Student: A proline sits between two lysines on a helical patch of our target, a bacterial stress-response A/B barrel domain-containing protein.

The target is: MVKHIVMFKLKEEFNGKTARENAEEAKARAEQLKDLVPSVEKMEVVCNAPAADGTNYELALICDFQDMAGLDAYQKHPEHVKFGAFISQMRESRACIDYEY

The starting minibinder, 91 residues long, is: NALKAEMIAVLPYLSNEYGAEFMKEMAEEMAEKLEGLAKEFAEAIIEGGQTDESYIQAVNNMSDEDFNEHYDEIMAAAMEYHRRYMDAQNQ

Computed backbone of the complex, before any changes:
Amino acid sequence: MVKHIVMFKLKEEFNGKTARENAEEAKARAEQLKDLVPSVEKMEVVCNAPAADGTNYELALICDFQDMAGLDAYQKHPEHVKFGAFISQMRESRACIDYEY
Amino acid sequence: NALKAEMIAVLPYLSNEYGAEFMKEMAEEMAEKLEGLAKEFAEAIIEGGQTDESYIQAVNNMSDEDFNEHYDEIMAAAMEYHRRYMDAQNQ
Repeated sequence: MVKHIVMFKLKEEFNGKTARENAEEAKARAEQLKDLVPSVEKMEVVCNAPAADGTNYELALICDFQDMAGLDAYQKHPEHVKFGAFISQMRESRACIDYEY
Repeated sequence: NALKAEMIAVLPYLSNEYGAEFMKEMAEEMAEKLEGLAKEFAEAIIEGGQTDESYIQAVNNMSDEDFNEHYDEIMAAAMEYHRRYMDAQNQ
């Protein structure tokens, strides 16, 4: 199995919305990838808690794939490209780790 | 127009990730395979100089109705080129 964890730090404001509001929209869009991308075994999408430190990253995707080929298929998938394009407009930073288990 | 907004996000994203040469080659293949207004759209990408502003201009030069009519074939052609490019890069 492969675990793919991605975190996004968002701009304080984008398109008239706060980082929090944009993270909630991004969460809703990202959750659709589980149903649209066949190689996704599991996906959890979470936002930074309202009471948590505001300097934290705003959004995380926690994904499971059967193998590296499944992760590769996910990253190449048109729906993933569309999500990447969406989040890149408001993203300040991205961090990622992939590990086998 | 939700479909225009999506394309205005996707084209600058691909350009930033893969560069102007990628965008030009992608658009050249699209222009070879597509017809009518979809072909003209691809030609506008080639001629526009591969800047964020040129991609936005190409999208907005089509009426909403025409763009929505051709969106699926334009996006499918772009995504097919991207998939083959990624396969060649060995991921």

How do they meet?

Tutor: Binder helix 5 lies over that proline, Pro78, and the target's Lys76, Val81 and Lys82, while helix 1 runs from target Val81 to Gln89. Every structure and change in binding we discuss is predicted, with nothing measured. Each candidate is compared with the template, the best design so far.

Student: Take Y71W+M79L. Binder Tyr71 grazes target Lys82, and Met79 rests on target Pro78 and Val81.

Tutor: It scores far below the template, with no reliable binding pose. Branched leucine may fit less well than flexible methionine, or tryptophan may crowd the edge.

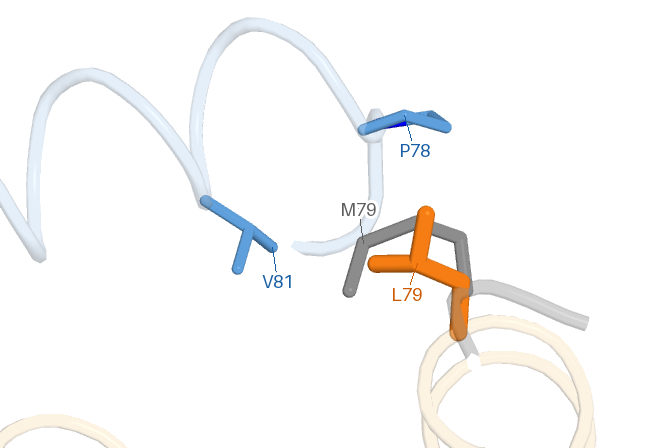
M79L beside target Pro78 and Val81, with the old side chain gray, the new one orange and target residues blue. Dashes in these pictures mark polar contacts in a single prediction; the text goes by what most predictions agree on, which may be fewer bonds.

Student: What about A5E+M75F+H82F? Binder Ala5 has no steady contact, Met75 meets target Lys82, and His82 brushes target Lys76 and Val81.

Tutor: This is computed to be favorable and becomes the template. Phe75 covers target Pro78 and Lys82, and Phe82 settles against target Lys76 and Val81, though binder Tyr13 leaves Val81. Glu5 makes no lasting contact, so the rings probably help by burying nonpolar surface.

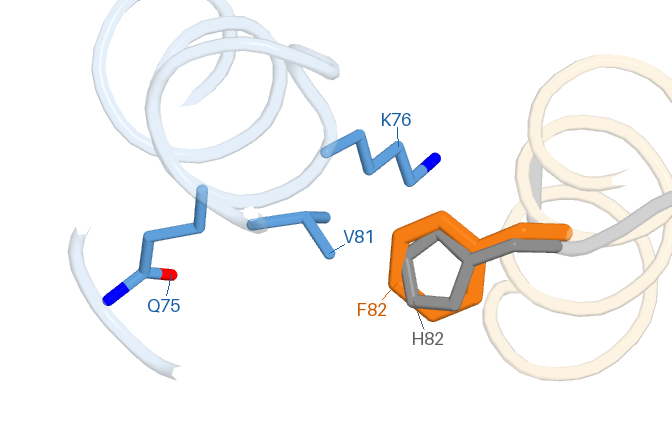
H82F beside target Gln75, Lys76 and Val81.

Student: And E43K+F75M+N90H? Binder Glu43 is off the interface, Phe75 covers target Pro78 and Lys82, and Asn90 hydrogen-bonds to target Asp72.

Tutor: It scores below the template. His90 keeps the hydrogen bond and binder Tyr13 regains target Val81, but Met75 misses the proline, a plausible cause.

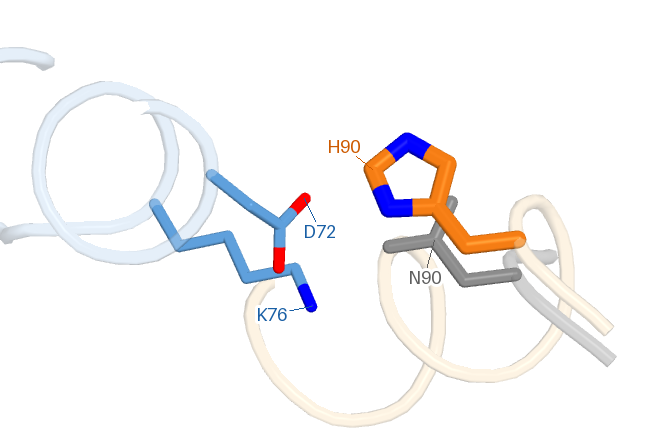
N90H near target Asp72 and Lys76.

Student: In Y13F+L14V+D87F, binder Tyr13 starts on target Gly84, Ala85 and Ser88, Leu14 skims target Val81, and Asp87 forms a salt bridge with target Lys76.

Tutor: The combination is computed to be strongly unfavorable, and no dependable pose emerges. Losing the tyrosine hydroxyl or putting a ring in place of a charge could be responsible.

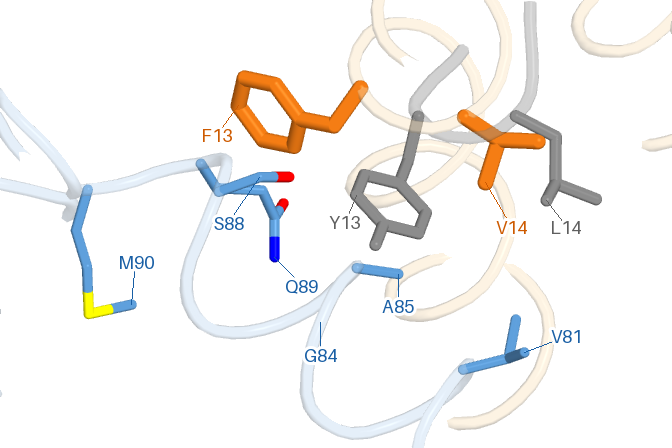
Y13F+L14V laid onto the earlier pose, near target Val81, Gly84, Ala85 and Ser88.

Student: How about A9L+V10M+D87Q? Binder Ala9 touches target Ala85 and Gln89, Val10 shares that alanine, and Asp87 pairs with target Lys76.

Tutor: That scores far below the template. Leu9 keeps only Gln89, Met10 moves to target Val81, and Gln87 hardly reaches Lys76. The longer side chains together may spoil the close fit around Ala85.

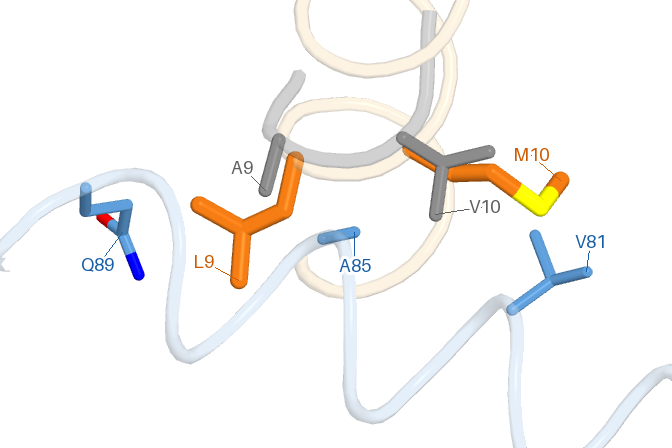
A9L+V10M with target Val81, Ala85 and Gln89.

Student: Consider E6D+F75Y+M86Q. Binder Glu6 bridges to target Lys82, Phe75 covers that lysine and the proline, and Met86 lies along target Lys76.

Tutor: It is computed to be very unfavorable. Tyr75 adds a hydrogen bond to the proline's backbone, binder Tyr71 adds one to Lys82, and Gln86 stays on Lys76. But Asp6 switches to target Arg29, and binder Ala9 loses target Gln89. The shorter acid may unsettle helix 1.

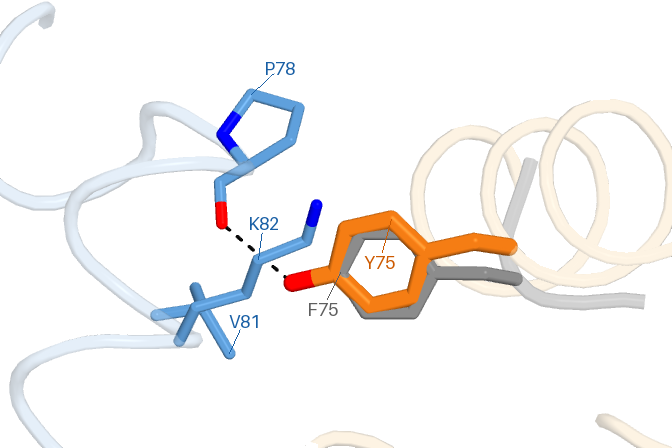
F75Y against target Pro78, Val81 and Lys82.

Student: What of E6K+D87K+N90H? The original residues pair with target Lys82, Lys76 and Asp72, respectively.

Tutor: This candidate scores far below the template and cannot be placed reliably. Two positive charges now replace the partners of target lysines, so repulsion is a likely reason.

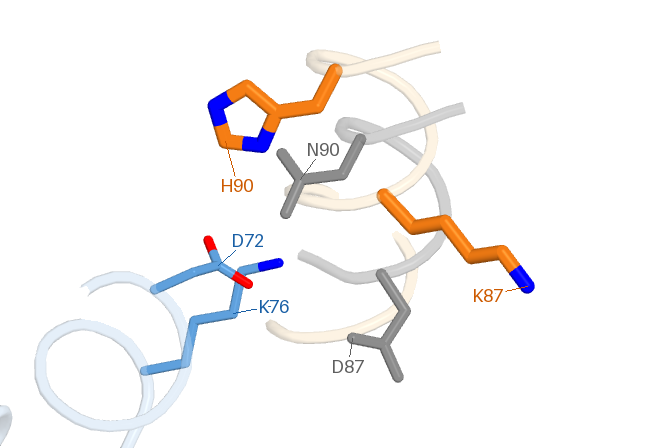
D87K+N90H near target Asp72 and Lys76.

Student: And A9N+F82W+D87E? Binder Ala9 touches target Ala85 and Gln89, Phe82 covers target Lys76 and Val81, and Asp87 bridges to that lysine.

Tutor: These are computed to be strongly unfavorable together. Asn9 hydrogen-bonds to Gln89 and Trp82 keeps both partners, but Glu87 loses the bridge and binder Asn90 releases target Asp72. The larger ring perhaps lifts the end of helix 5.

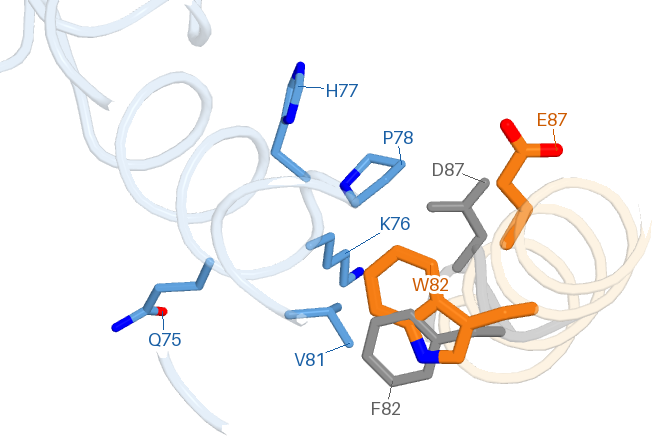
F82W+D87E beside target Lys76, Pro78 and Val81.

Student: E6Y+Y13N+M86Y replaces the acid at target Lys82, the ring over target Gly84, Ala85 and Ser88, and the methionine on target Lys76. What happens?

Tutor: It scores far below the template, leaving the pose uncertain. Removing both a salt bridge and a broad ring probably undermines helix 1, though Tyr86 may contribute.

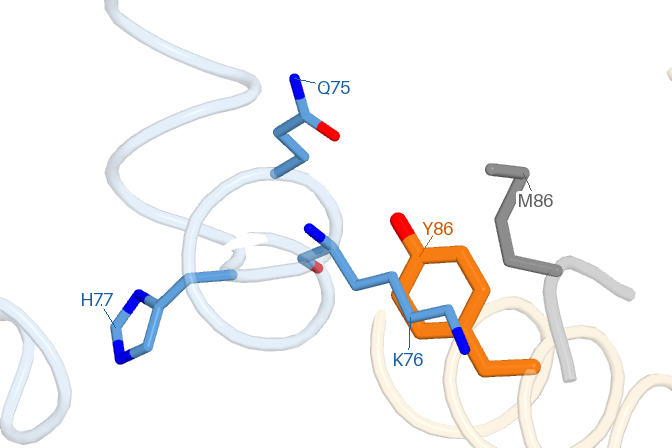
M86Y laid onto the earlier pose, beside target Gln75, Lys76 and His77.

Student: What about E17D+F82N+M86E? Binder Glu17 just reaches target Arg91; Phe82 and Met86 lean on target Lys76, the ring also on Val81.

Tutor: The set is computed to be highly unfavorable, without a convincing pose. A lysine has a greasy stem beneath its charge, and these polar replacements presumably cover it poorly.

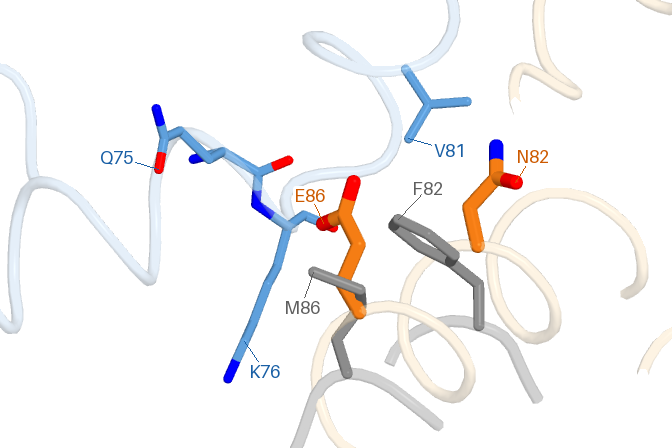
F82N+M86E laid onto the earlier pose, with target Gln75, Lys76 and Val81.

Student: Take A9L+F82V+D87G. Again, binder Ala9 meets target Ala85 and Gln89, Phe82 meets target Lys76 and Val81, and Asp87 holds its bridge.

Tutor: It scores about level with the template, which stays. Leu9 keeps both partners; binder Val82 loses Val81, which binder Tyr13 and Leu14 pick up, perhaps compensating. The bridge disappears, as do the contacts of binder Val10, Tyr13 and Asn90 with target Ala85, Ser88 and Asp72. So the bridge seems dispensable here, and V10M becomes the main suspect in the earlier A9L candidate.

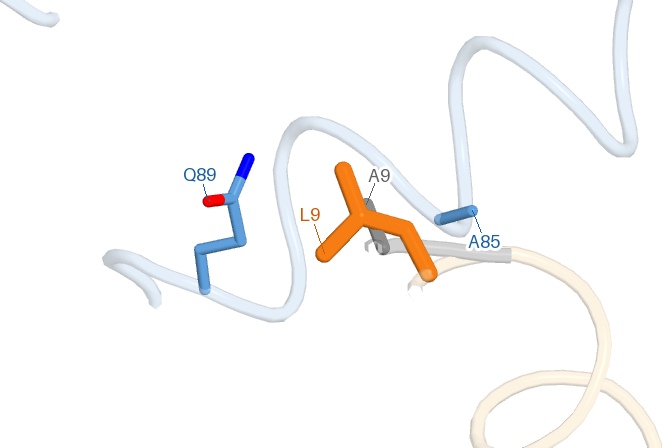
A9L against target Ala85 and Gln89.

Student: And Y71W+M79Y? Binder Tyr71 brushes target Lys82, while Met79 sits on target Pro78 and Val81.

Tutor: The pair scores far below the template, with no trustworthy pose. Tyrosine may be too bulky at 79, but both Met79 candidates carry Y71W, so the blame cannot be separated.

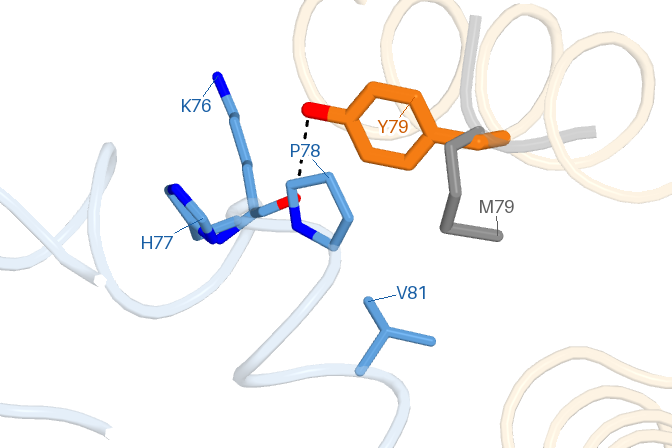
M79Y among target Lys76, His77, Pro78 and Val81.

Student: In E47K+R83I, neither original residue steadily touches the target. How does it fare?

Tutor: It is computed to be favorable, and both mutations enter the template. Ile83 reaches target Pro78, while Lys47 stays off the interface. A nonpolar side chain suits the proline ring, and removing a positive charge near target Lys76 may also help.

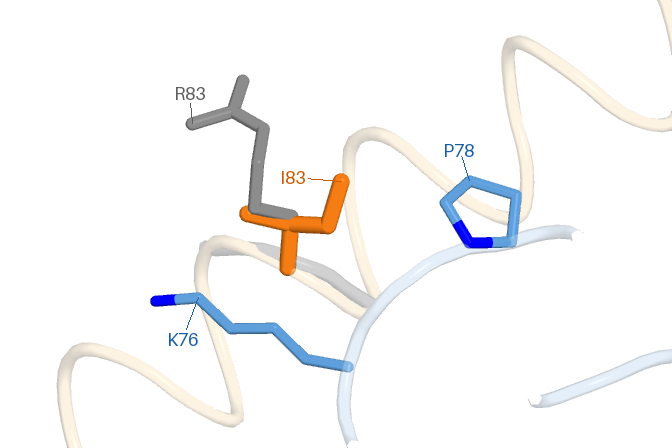
R83I beside target Lys76 and Pro78.

Student: What of A9N+Y13W+M86T? Binder Ala9 and Tyr13 cover the target stretch from Gly84 to Gln89, and Met86 touches target Lys76.

Tutor: That scores far below the template and has no well-defined pose. Tryptophan may be too large for this close approach, although Asn9 or the shorter Thr86 could matter too.

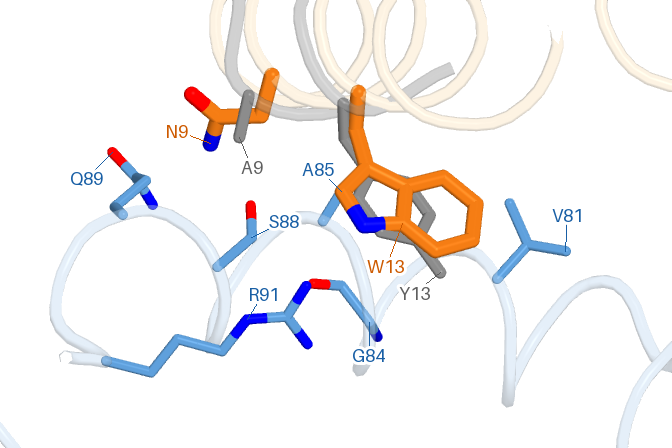
A9N+Y13W near target Gly84, Ala85, Ser88 and Gln89.

Student: L37P+F41L+N61A alters binder helices 3 and 4, at positions without steady target contacts.

Tutor: It is computed to be roughly neutral, so the template stands. The new residues also stay clear of the target. Proline often disrupts helices, but no net cost shows here.

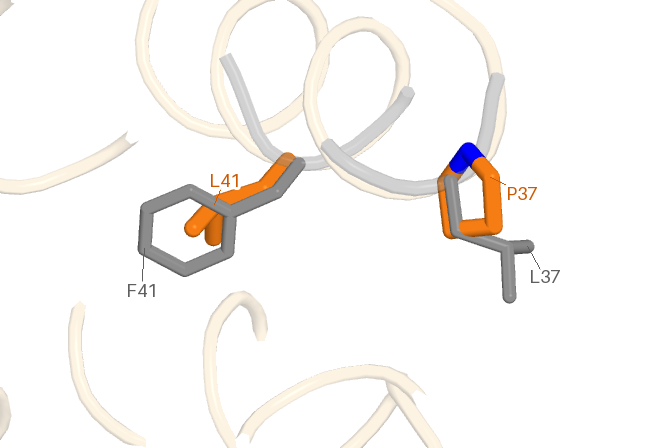
L37P+F41L, with no target residue close enough to draw.

Student: And E35G+L37P+E43Q? Binder Glu35 is in a loop, the others in helix 3, all off the interface.

Tutor: This one scores below the template. No contact changes to explain it; glycine and proline so close together might loosen the binder's fold.

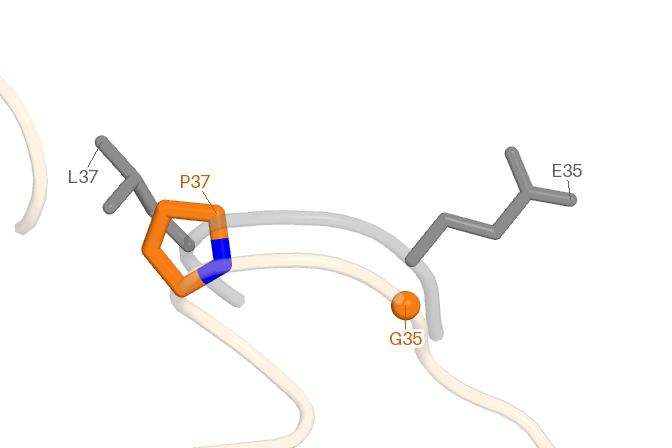
E35G+L37P, with no target residue in drawing range.

Student: How about P12I+E43L+G49E? These lie in binder helix 1, helix 3 and a loop, without lasting target contacts.

Tutor: It scores above the template and replaces it. None of the new residues engages the target, but binder Tyr13 regains target Val81. Removing the neighboring proline may steady helix 1, though no candidate isolates that mutation.

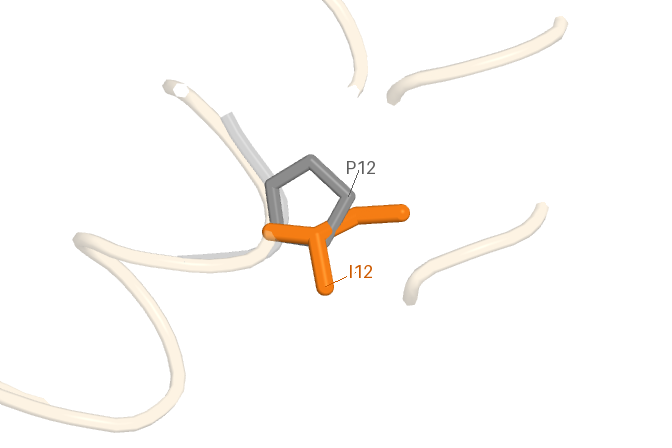
P12I, with no target residue near enough to show.

Student: Consider F75S+D87P+N90Y. Binder Phe75 covers target Pro78 and Lys82. Asp87 bridges to target Lys76 near the like-charged target Asp72, which Asn90 hydrogen-bonds.

Tutor: It is computed to be strongly unfavorable. The pose shifts: Ser75 loses contact, Pro87 and Tyr90 land around target Ala69 and Ala73, and binder Met79 and Phe82 leave target Val81. Losing the ring and putting proline into helix 5 probably displace the central packing.

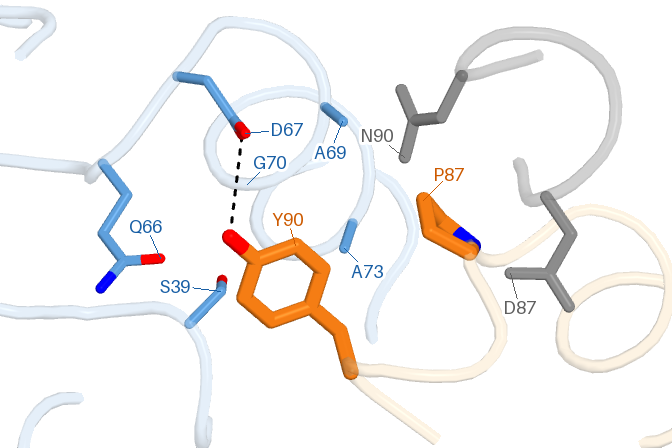
D87P+N90Y, with the old binder laid onto the new pose, near target Ser39, Asp67, Ala69, Gly70 and Ala73.

Student: Which design comes out best?

Tutor: The one carrying A5E+P12I+E43L+E47K+G49E+M75F+H82F+R83I. It scores far above the start, and its interface is predicted with confidence.

Its sequence is: NALKEEMIAVLIYLSNEYGAEFMKEMAEEMAEKLEGLAKEFALAIIKGEQTDESYIQAVNNMSDEDFNEHYDEIFAAAMEYFIRYMDAQNQ

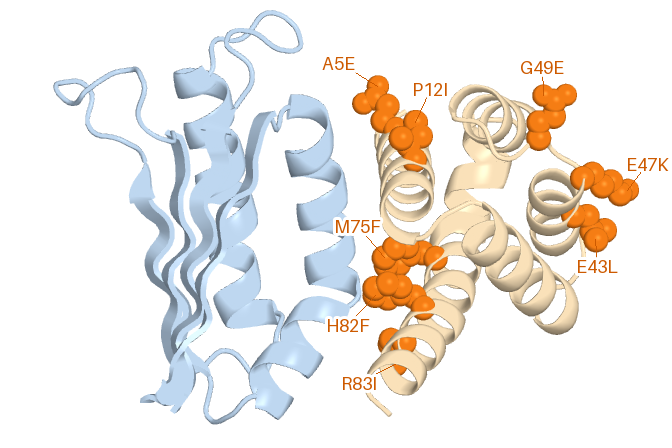
The final complex, with the target pale blue, the binder pale orange and side chains that differ from the start as orange spheres.

Student: So what does this target want from a binder?

Tutor: The predictions favor nonpolar cover over target Pro78, Val81 and the stems of Lys76 and Lys82, supplied by binder Phe75, Met79, Phe82, Ile83 and Met86. On helix 1, they favor compact Ala9 and Val10 against target Ala85, although leucine can be tolerated at 9, and Tyr13 across target Val81 to Ser88.

Around the rim, binder Glu6, Glu17 and Asp87 pair with target Lys82, Arg91 and Lys76, and binder Asn90 hydrogen-bonds to target Asp72, though those last two links can be lost without a net penalty.

Because the mutations come in groups, single-position lessons remain inferences. Still, the predictions favor avoiding positive charges opposite the lysines, small polar replacements for the contacting rings, and tryptophan at binder positions 13, 71 and 82.